# Reading an Interface Edit by Edit: A Three-Helix Minibinder on a Ubiquitin-like Domain

The target was a ubiquitin-like domain-containing protein from Actinomycetes. The binder was a 74-residue minibinder built from three helices. Every structure and every outcome below was computed, not measured, so the effects on binding remain untested by experiment.

Target sequence: MRVYLFGCASDDFLARVVVTPSERTVAQLAQQLVAWGLAPERGGSLSVRNEAGDLLDLDSTVSAAGLSNGDVFTVERG

Starting design: NAFYKQVRKILKLIFNYIAKNSDDPLKGEIKTIKEIIKALREEKKSASPEVAKILQSVIRELENLLKQLEELAQ

Folding the sequences together gives this model.
């Protein structure tokens, strides 16, 4: 099953649409934004938050993290 | 900020429409998105300059979405 999400960097106002199989991990989702140049390639560890600001487990799948169609996630480095 | 909130709002409606109206898993999604892009391009022709900018941003994101879906289809 595919999920349509909005992904953005923590310092950013522009979100990009991301489609992902729901069984991909949150880490893979974050790495996709890095590959697009929308999140920093270098710096500290990657973190992903949902719209409420909750830190998501990088090892969880998109579905297990509770991300559904139209949800926003933010990628940042510490 | 208000501009991007409106773009996201429209895209959310489109995502719900795709989920509701696509019977074929991947090919159905691609076909539906192409039809939506075509309709949005027609709406853009008669839109005010401000609305046309919003529609162009929505179209641009849908075109990027098509590229992602076509890669998944391989």

In the starting model, helix 1 of the binder lay over target Phe6, with binder Arg8, Leu11, Lys12 and Phe15 all touching that ring. Binder Tyr4, near the start of the same helix, packed on target Leu14. The loop after helix 1 and the start of helix 2 met target Arg2, where binder Glu29 formed a salt bridge. Helix 3 ran along target residues Arg16 to Val19, combining greasy contacts from Leu65 and Leu69 with hydrogen bonds from Glu61 and Gln68.

Each variant was compared with the current lead, meaning the best design so far. An edit was carried forward only if its variant became the new lead.

## p.Glu29Tyr

Glu29 sits in helix 2 of the binder. In the starting design it made a salt bridge with target Arg2 and a hydrogen bond to target Tyr4. The edit replaced this acid with a larger, uncharged aromatic residue.

The predicted effect was strongly negative, and the starting design remained the current lead. The model could not place the variant reliably on the target, so there were no new contacts to read. A likely reason is the loss of the negative charge that had faced Arg2.

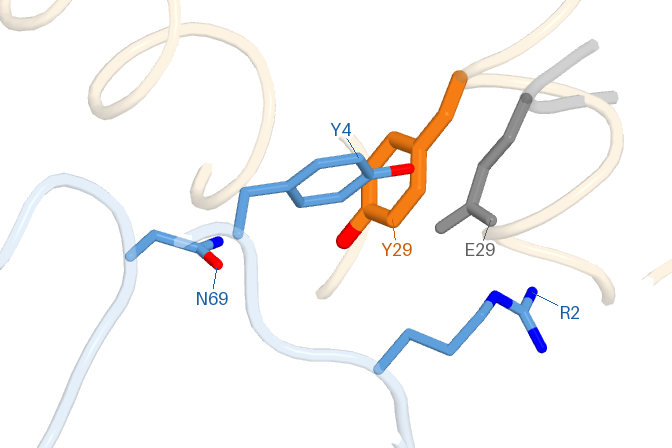
Close-up of p.Glu29Tyr laid onto the earlier design's pose, with the old side chain in gray, the new one in orange and target residues Arg2, Tyr4 and Asn69 in blue. In every panel, a dashed line is a polar contact in that particular model; the text follows the consensus of the predictions, so the two can differ.

## p.Glu29Trp

The same glutamate was next exchanged for tryptophan, which is bulkier still and also uncharged. The contacts at stake were again the salt bridge with target Arg2 and the hydrogen bond to target Tyr4.

This edit was predicted to be highly damaging, and the lead did not change. Once more the variant had no trustworthy docked position. Both aromatic replacements removed the acid, which fits the inference that a negative charge matters here, though added bulk may also have contributed.

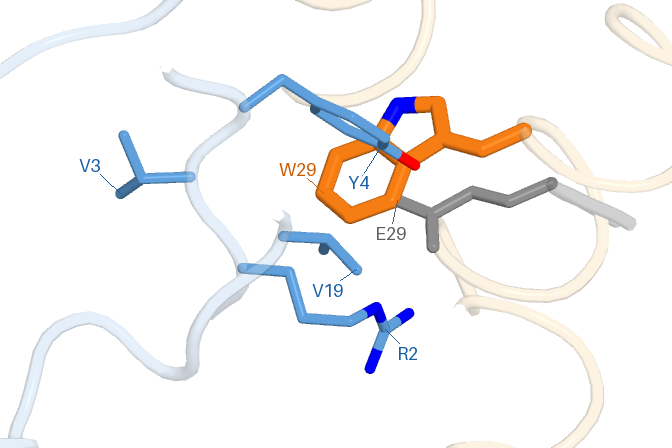
Close-up of p.Glu29Trp laid onto the earlier design's pose, with target residues Arg2, Val3, Tyr4 and Val19.

## p.Phe15Leu with p.Leu69Asp

Phe15, in helix 1, packed on target Tyr4, Phe6 and Val17. Leu69, in helix 3, packed on target Val19. This variant shortened the first side chain to leucine and turned the second into a charged aspartate.

Computed binding went down sharply, and the current lead stood. Neither new residue could be assigned dependable contacts. An aspartate facing a valine is a plausible cause, because burying a charge against a greasy surface is costly. The pair was tested together, however, so the leucine cannot be judged separately.

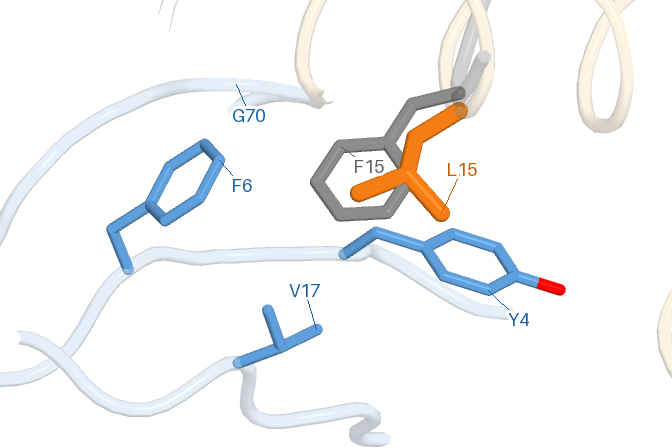
Close-up of p.Phe15Leu, with target residues Tyr4, Phe6, Val17 and Gly70.

## p.Leu11Arg with p.Pro25Ser

Leu11 of helix 1 packed on target Phe6. Pro25, in the loop between helices 1 and 2, used its backbone to hydrogen-bond to target Arg2. The edits placed a long, positively charged residue at the first position and a small polar one at the second.

Predicted affinity decreased by a large margin, leaving the lead as it was. The modelled complex was too uncertain to supply contacts. Charge introduced beside Phe6 may have been the problem, but the data do not separate it from the loop edit.

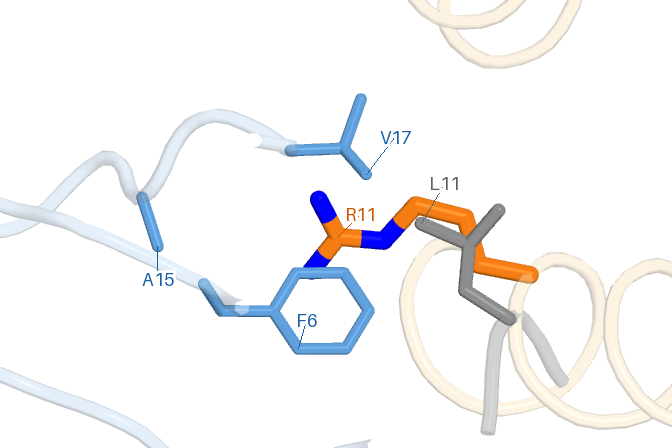
Close-up of p.Leu11Arg, with target residues Phe6, Ala15 and Val17.

## p.Leu11Glu with p.Ile33Met

Position 11 was edited again, this time to a negatively charged residue. Its partner edit was at Ile33 in helix 2, which made only marginal contact with target Tyr4 and became methionine.

The modelled interface deteriorated badly, and the starting design was kept. No confident placement emerged for either residue. Arginine and glutamate carry opposite charges, yet both variants failed in the predictions. This is consistent with a greasy requirement at position 11, although each test included a companion edit.

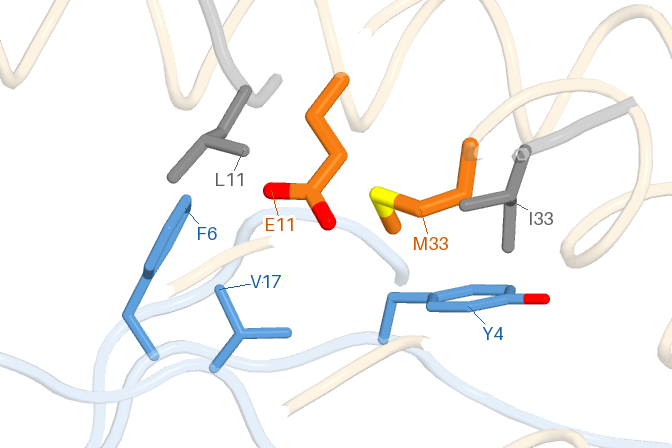
Close-up of p.Leu11Glu and p.Ile33Met laid onto the earlier design's pose, with target residues Tyr4, Phe6 and Val17.

## p.Phe15Ile

Here Phe15 was edited alone. Its aromatic ring, in contact with target Tyr4, Phe6 and Val17, gave way to the smaller, branched side chain of isoleucine.

The edit was predicted to be advantageous, and the variant became the current lead, carrying Ile15 forward. Ile15 packed on the same three target residues, while binder Glu61 lost its packing on target Val17. The contacts therefore do not explain the gain; they show only that a smaller greasy side chain could cover the same patch.

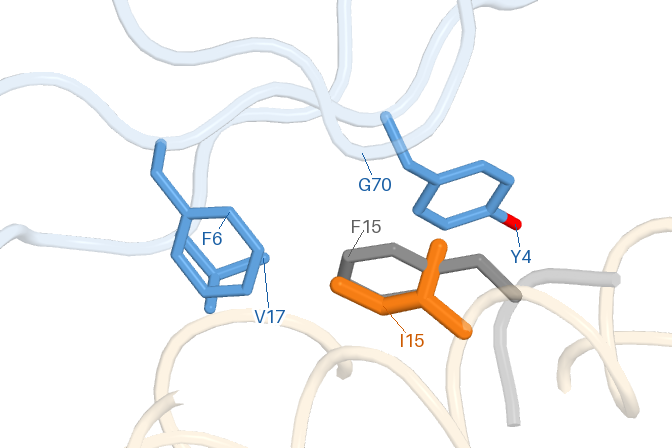
Close-up of p.Phe15Ile, with target residues Tyr4, Phe6, Val17 and Gly70.

## p.Leu65Met

Leu65 lies in helix 3, where it packed on target Tyr4, Val17 and Val19. Methionine is also greasy, but more flexible.

The predicted effect was neutral, so the lead was retained with Leu65. Met65 kept all three contacts. Nearby, binder Asn64 gained hydrogen bonds to target Arg16 and to the backbone of target Val17, while binder Leu72 lost its packing on target Val19. The likeliest reading is that one greasy residue substituted adequately for another.

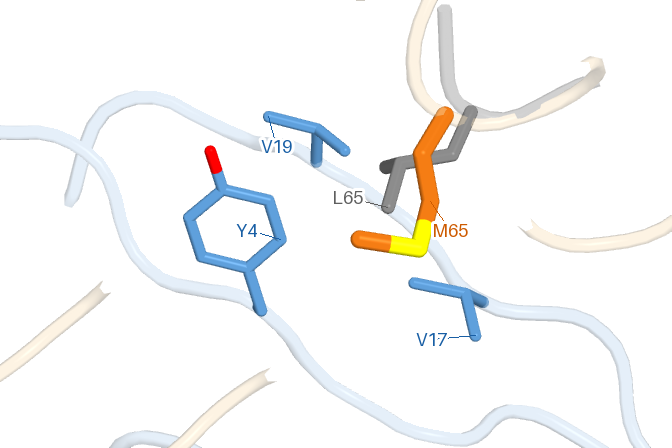
Close-up of p.Leu65Met, with target residues Tyr4, Val17 and Val19.

## p.Ile15Gln with p.Leu26Tyr

Ile15 now packed on target Tyr4, Phe6 and Val17, and Leu26 at the start of helix 2 packed on target Arg2. The edits made position 15 polar and position 26 aromatic.

Together they were predicted to be severely damaging, and the current lead was unchanged. The variant's pose was not reliable enough to interpret. Glutamine's polarity probably suited the greasy patch around position 15 poorly, but the tyrosine may share the blame.

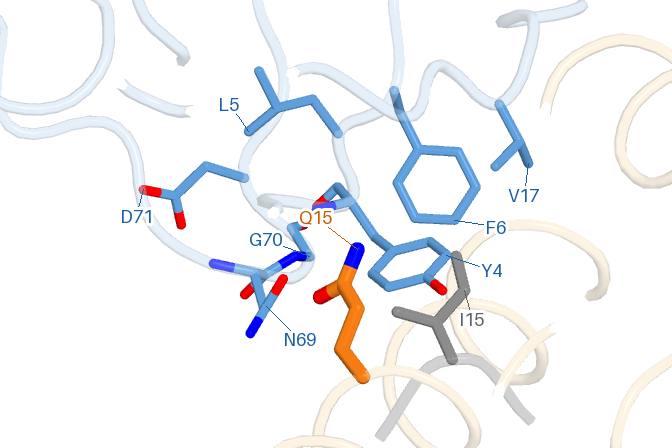
Close-up of p.Ile15Gln laid onto the earlier design's pose, with target residues Tyr4, Leu5, Phe6, Val17, Asn69, Gly70 and Asp71.

## p.Gln68Ile

Gln68, in helix 3, formed side-chain hydrogen bonds to the backbone of target Val17 and Val19, and packed on target Val19 and Trp36. Isoleucine offered a greasy surface in its place.

Computed binding fell steeply, and Gln68 stayed in the lead. This time there was a pose to examine: Ile68 still packed on Val19, but both hydrogen bonds and the Trp36 contact were gone. Binder Glu61 also lost its packing on target Arg16 and its hydrogen bond to the Val17 backbone. The probable reason is that isoleucine's side chain cannot hydrogen-bond.

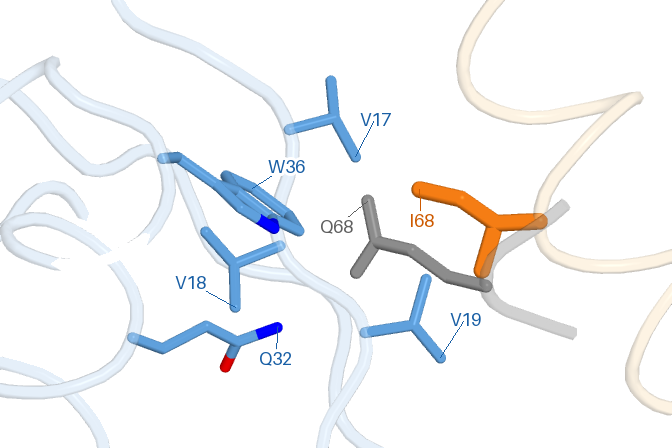
Close-up of p.Gln68Ile, with target residues Val17, Val18, Val19, Gln32 and Trp36.

## p.Ile15Ser with p.Leu72Trp

This variant returned to position 15 with a small polar serine. It also enlarged Leu72, near the end of helix 3, which packed on target Val19 and Pro21.

Predicted affinity dropped heavily, and the lead kept Ile15 and Leu72. No dependable contacts could be assigned. Serine would have supplied little greasy surface at position 15, a reasonable suspicion that the paired tryptophan prevents us from confirming.

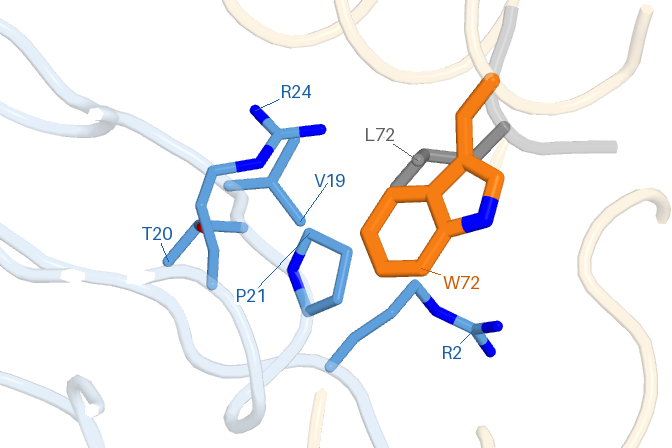
Close-up of p.Leu72Trp, with target residues Arg2, Val19, Thr20, Pro21 and Arg24.

## p.Asp24Gly with p.Glu61Gln

Asp24, in the first loop, made a salt bridge with target Arg2. Glu61, in helix 3, made another with target Arg16, packed on it, and hydrogen-bonded to the backbone of target Val17. Both edits removed a negative charge.

The modelled interface improved, and both edits entered the current lead. Gly24 made a backbone hydrogen bond to Arg2. Gln61 hydrogen-bonded to the backbone of target Ala15 and Val17 and still packed on Arg16. The extra backbone bond at position 61 may have helped offset the lost charge pairing, but the two edits' shares are unknown.

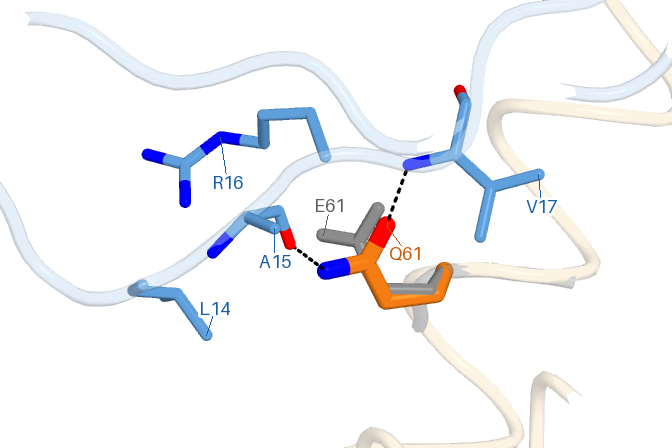
Close-up of p.Glu61Gln, with target residues Leu14, Ala15, Arg16 and Val17.

## p.Ser46Leu

Ser46 is in helix 2 and had no steady contact with the target. The edit exchanged a small polar side chain for a larger greasy one.

It was predicted to be tolerated, with no meaningful change, and the lead kept Ser46. Leu46 made no steady target contact either, which plausibly accounts for the flat result.

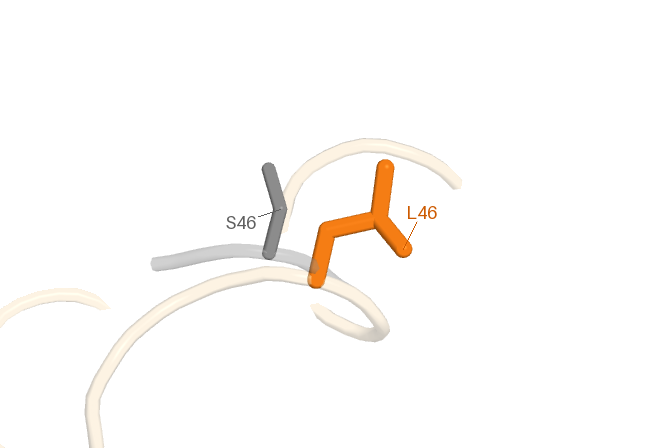
Close-up of p.Ser46Leu, with no target residue close enough to be drawn.

## p.Gly24Ala with p.Gln61Arg

Both recently edited positions were changed again. Gly24 held its backbone hydrogen bond to target Arg2, and Gln61 held its bonds to the backbone of target Ala15 and Val17 while packing on target Arg16.

The predicted effect was negative, so Gly24 and Gln61 remained. Ala24 had no steady target contact. Arg61 packed on target Leu14 and kept a bond to the Ala15 backbone, but lost Val17 and Arg16. Binder Ile18 also stopped packing on target Tyr4. Repulsion between two arginines may have contributed at position 61.

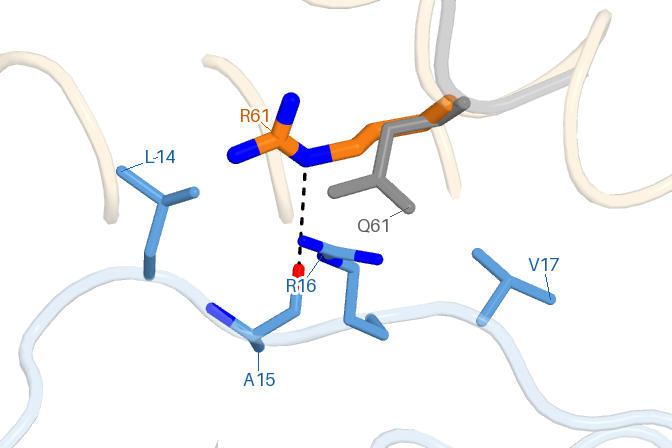
Close-up of p.Gln61Arg, with target residues Leu14, Ala15, Arg16 and Val17.

## p.Lys12Glu with p.Pro25Ile

Lys12, in helix 1, packed on target Phe6 and Gly70. Pro25 now only grazed target Arg2. The edits reversed the charge at position 12 and put a greasy, branched residue in the loop.

Computed binding held level, and neither edit was adopted. Glu12 kept Phe6 but lost Gly70, Ile25 still made only slight contact with Arg2, and binder Leu72 gained packing on Arg2. The preserved Phe6 contact may explain the tolerance.

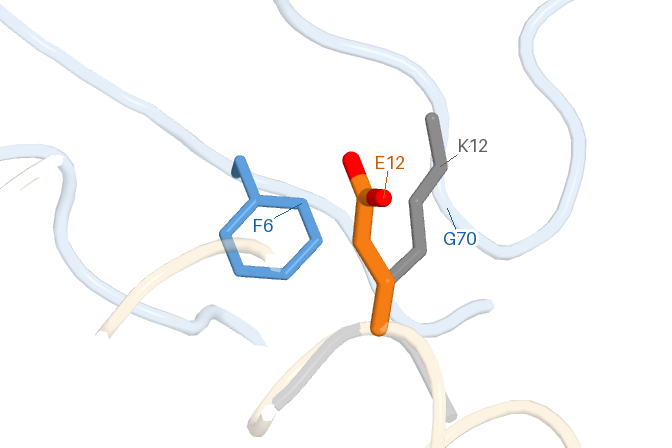
Close-up of p.Lys12Glu, with target residues Phe6 and Gly70.

## p.Arg8Thr with p.Lys12Asp

Arg8 and Lys12 are one helical turn apart in helix 1. Arg8 packed on target Phe6, and Lys12 on target Phe6 and Gly70. Threonine and aspartate, both shorter, replaced them.

The pair was predicted to be tolerated, and the lead was unchanged. Thr8 and Asp12 both still packed on Phe6. Binder Gln68 gained a hydrogen bond to target Gln32, while binder Ile15 lost its packing on Phe6. As before, retained contact with Phe6 is a possible reason for the level result.

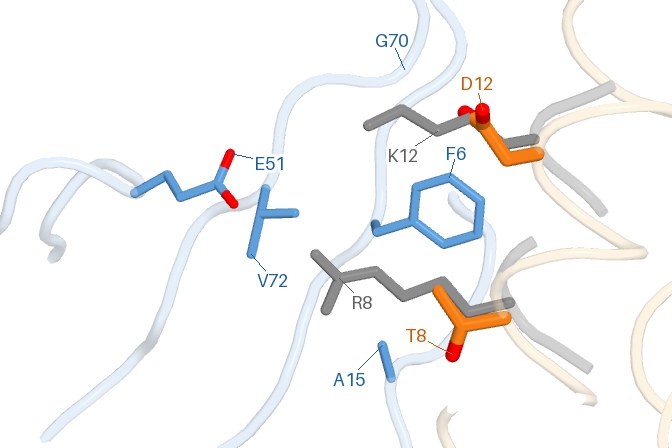
Close-up of p.Arg8Thr and p.Lys12Asp, with target residues Phe6, Ala15, Glu51, Gly70 and Val72.

## p.Tyr4Arg with p.Leu26Ile

Tyr4 of the binder packed on target Phe13 and Leu14, and Leu26 packed on target Arg2. One edit swapped an aromatic ring for a long, positively charged side chain; the other swapped one greasy residue for another.

Predicted affinity increased, and both edits joined the current lead. Arg4 kept its packing on Phe13 and Leu14 and added a hydrogen bond to the backbone of target Asp12. Ile26 still packed on Arg2. The new polar contact is a plausible source of the gain, though the pair was never split.

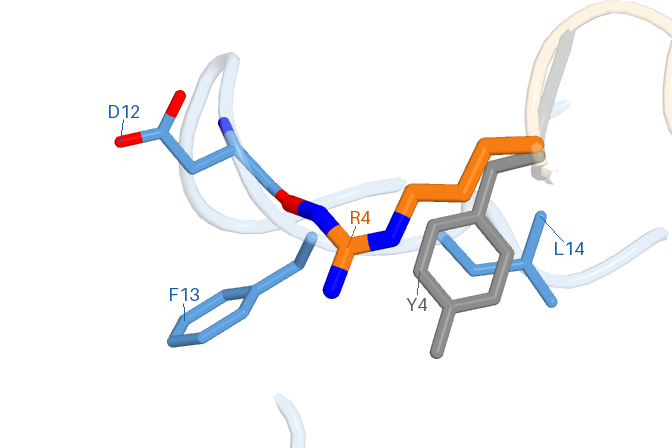
Close-up of p.Tyr4Arg, with target residues Asp12, Phe13 and Leu14.

## p.Arg4Lys with p.Leu69Met

Arg4 hydrogen-bonded to the backbone of target Asp12 and packed on target Phe13 and Leu14. Leu69 packed on target Val19. Lysine preserved the positive charge, and methionine preserved greasy character.

Even so, the modelled interface deteriorated, and the lead kept Arg4 and Leu69. Lys4 formed a salt bridge with Asp12 and packed on Leu14, but lost Phe13 and the backbone bond. Met69 made only faint contact with target Tyr4 and Val19. Contacts to target Arg2 from binder Ser22 and Glu29 also thinned. Weaker packing at both edited sites is a likely reason.

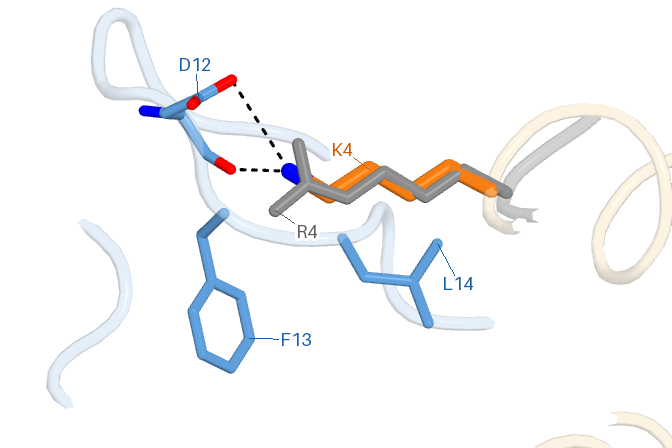
Close-up of p.Arg4Lys, with target residues Asp12, Phe13 and Leu14.

## The final design

The best design overall was the lead from p.Tyr4Arg with p.Leu26Ile. It carried p.Tyr4Arg, p.Phe15Ile, p.Asp24Gly, p.Leu26Ile and p.Glu61Gln, and was predicted to bind far better than the starting design.

Final sequence: NAFRKQVRKILKLIINYIAKNSDGPIKGEIKTIKEIIKALREEKKSASPEVAKILQSVIRQLENLLKQLEELAQ

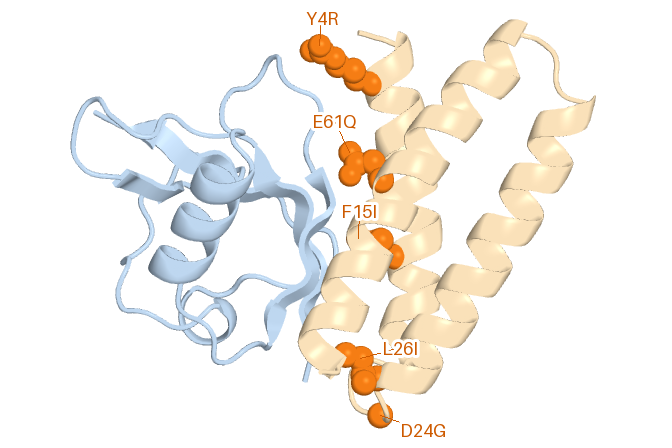
The whole final complex, with the target in pale blue, the binder in pale orange and the side chains that differ from the start shown as orange spheres.

## What this target wants from a binder

The predictions favored a greasy core flanked by well-placed polar groups. At position 15, facing target Tyr4 and Phe6, isoleucine was the clearest single gain. Glutamine and serine belonged to failed pairs, as did leucine, so greasy character alone may not suffice. Leucine also appeared suitable at 11 and 69, where charged replacements accompanied large predicted losses. Position 65 accepted leucine or methionine.

Two polar positions stood out because they were tested alone. Glu29 should be kept opposite target Arg2, and Gln68 should be kept for its bonds to the backbone of target Val17 and Val19. The predictions disfavored aromatic residues at 29 and isoleucine at 68.

Support for the remaining choices came from paired edits. Gln61 was favored beside target Arg16, with arginine there best avoided; Gly24 was favored near target Arg2; and Arg4 was preferred to lysine near target Asp12. Positions 8 and 12 looked permissive as long as contact with target Phe6 survived, and position 46, away from the interface, offered little to gain.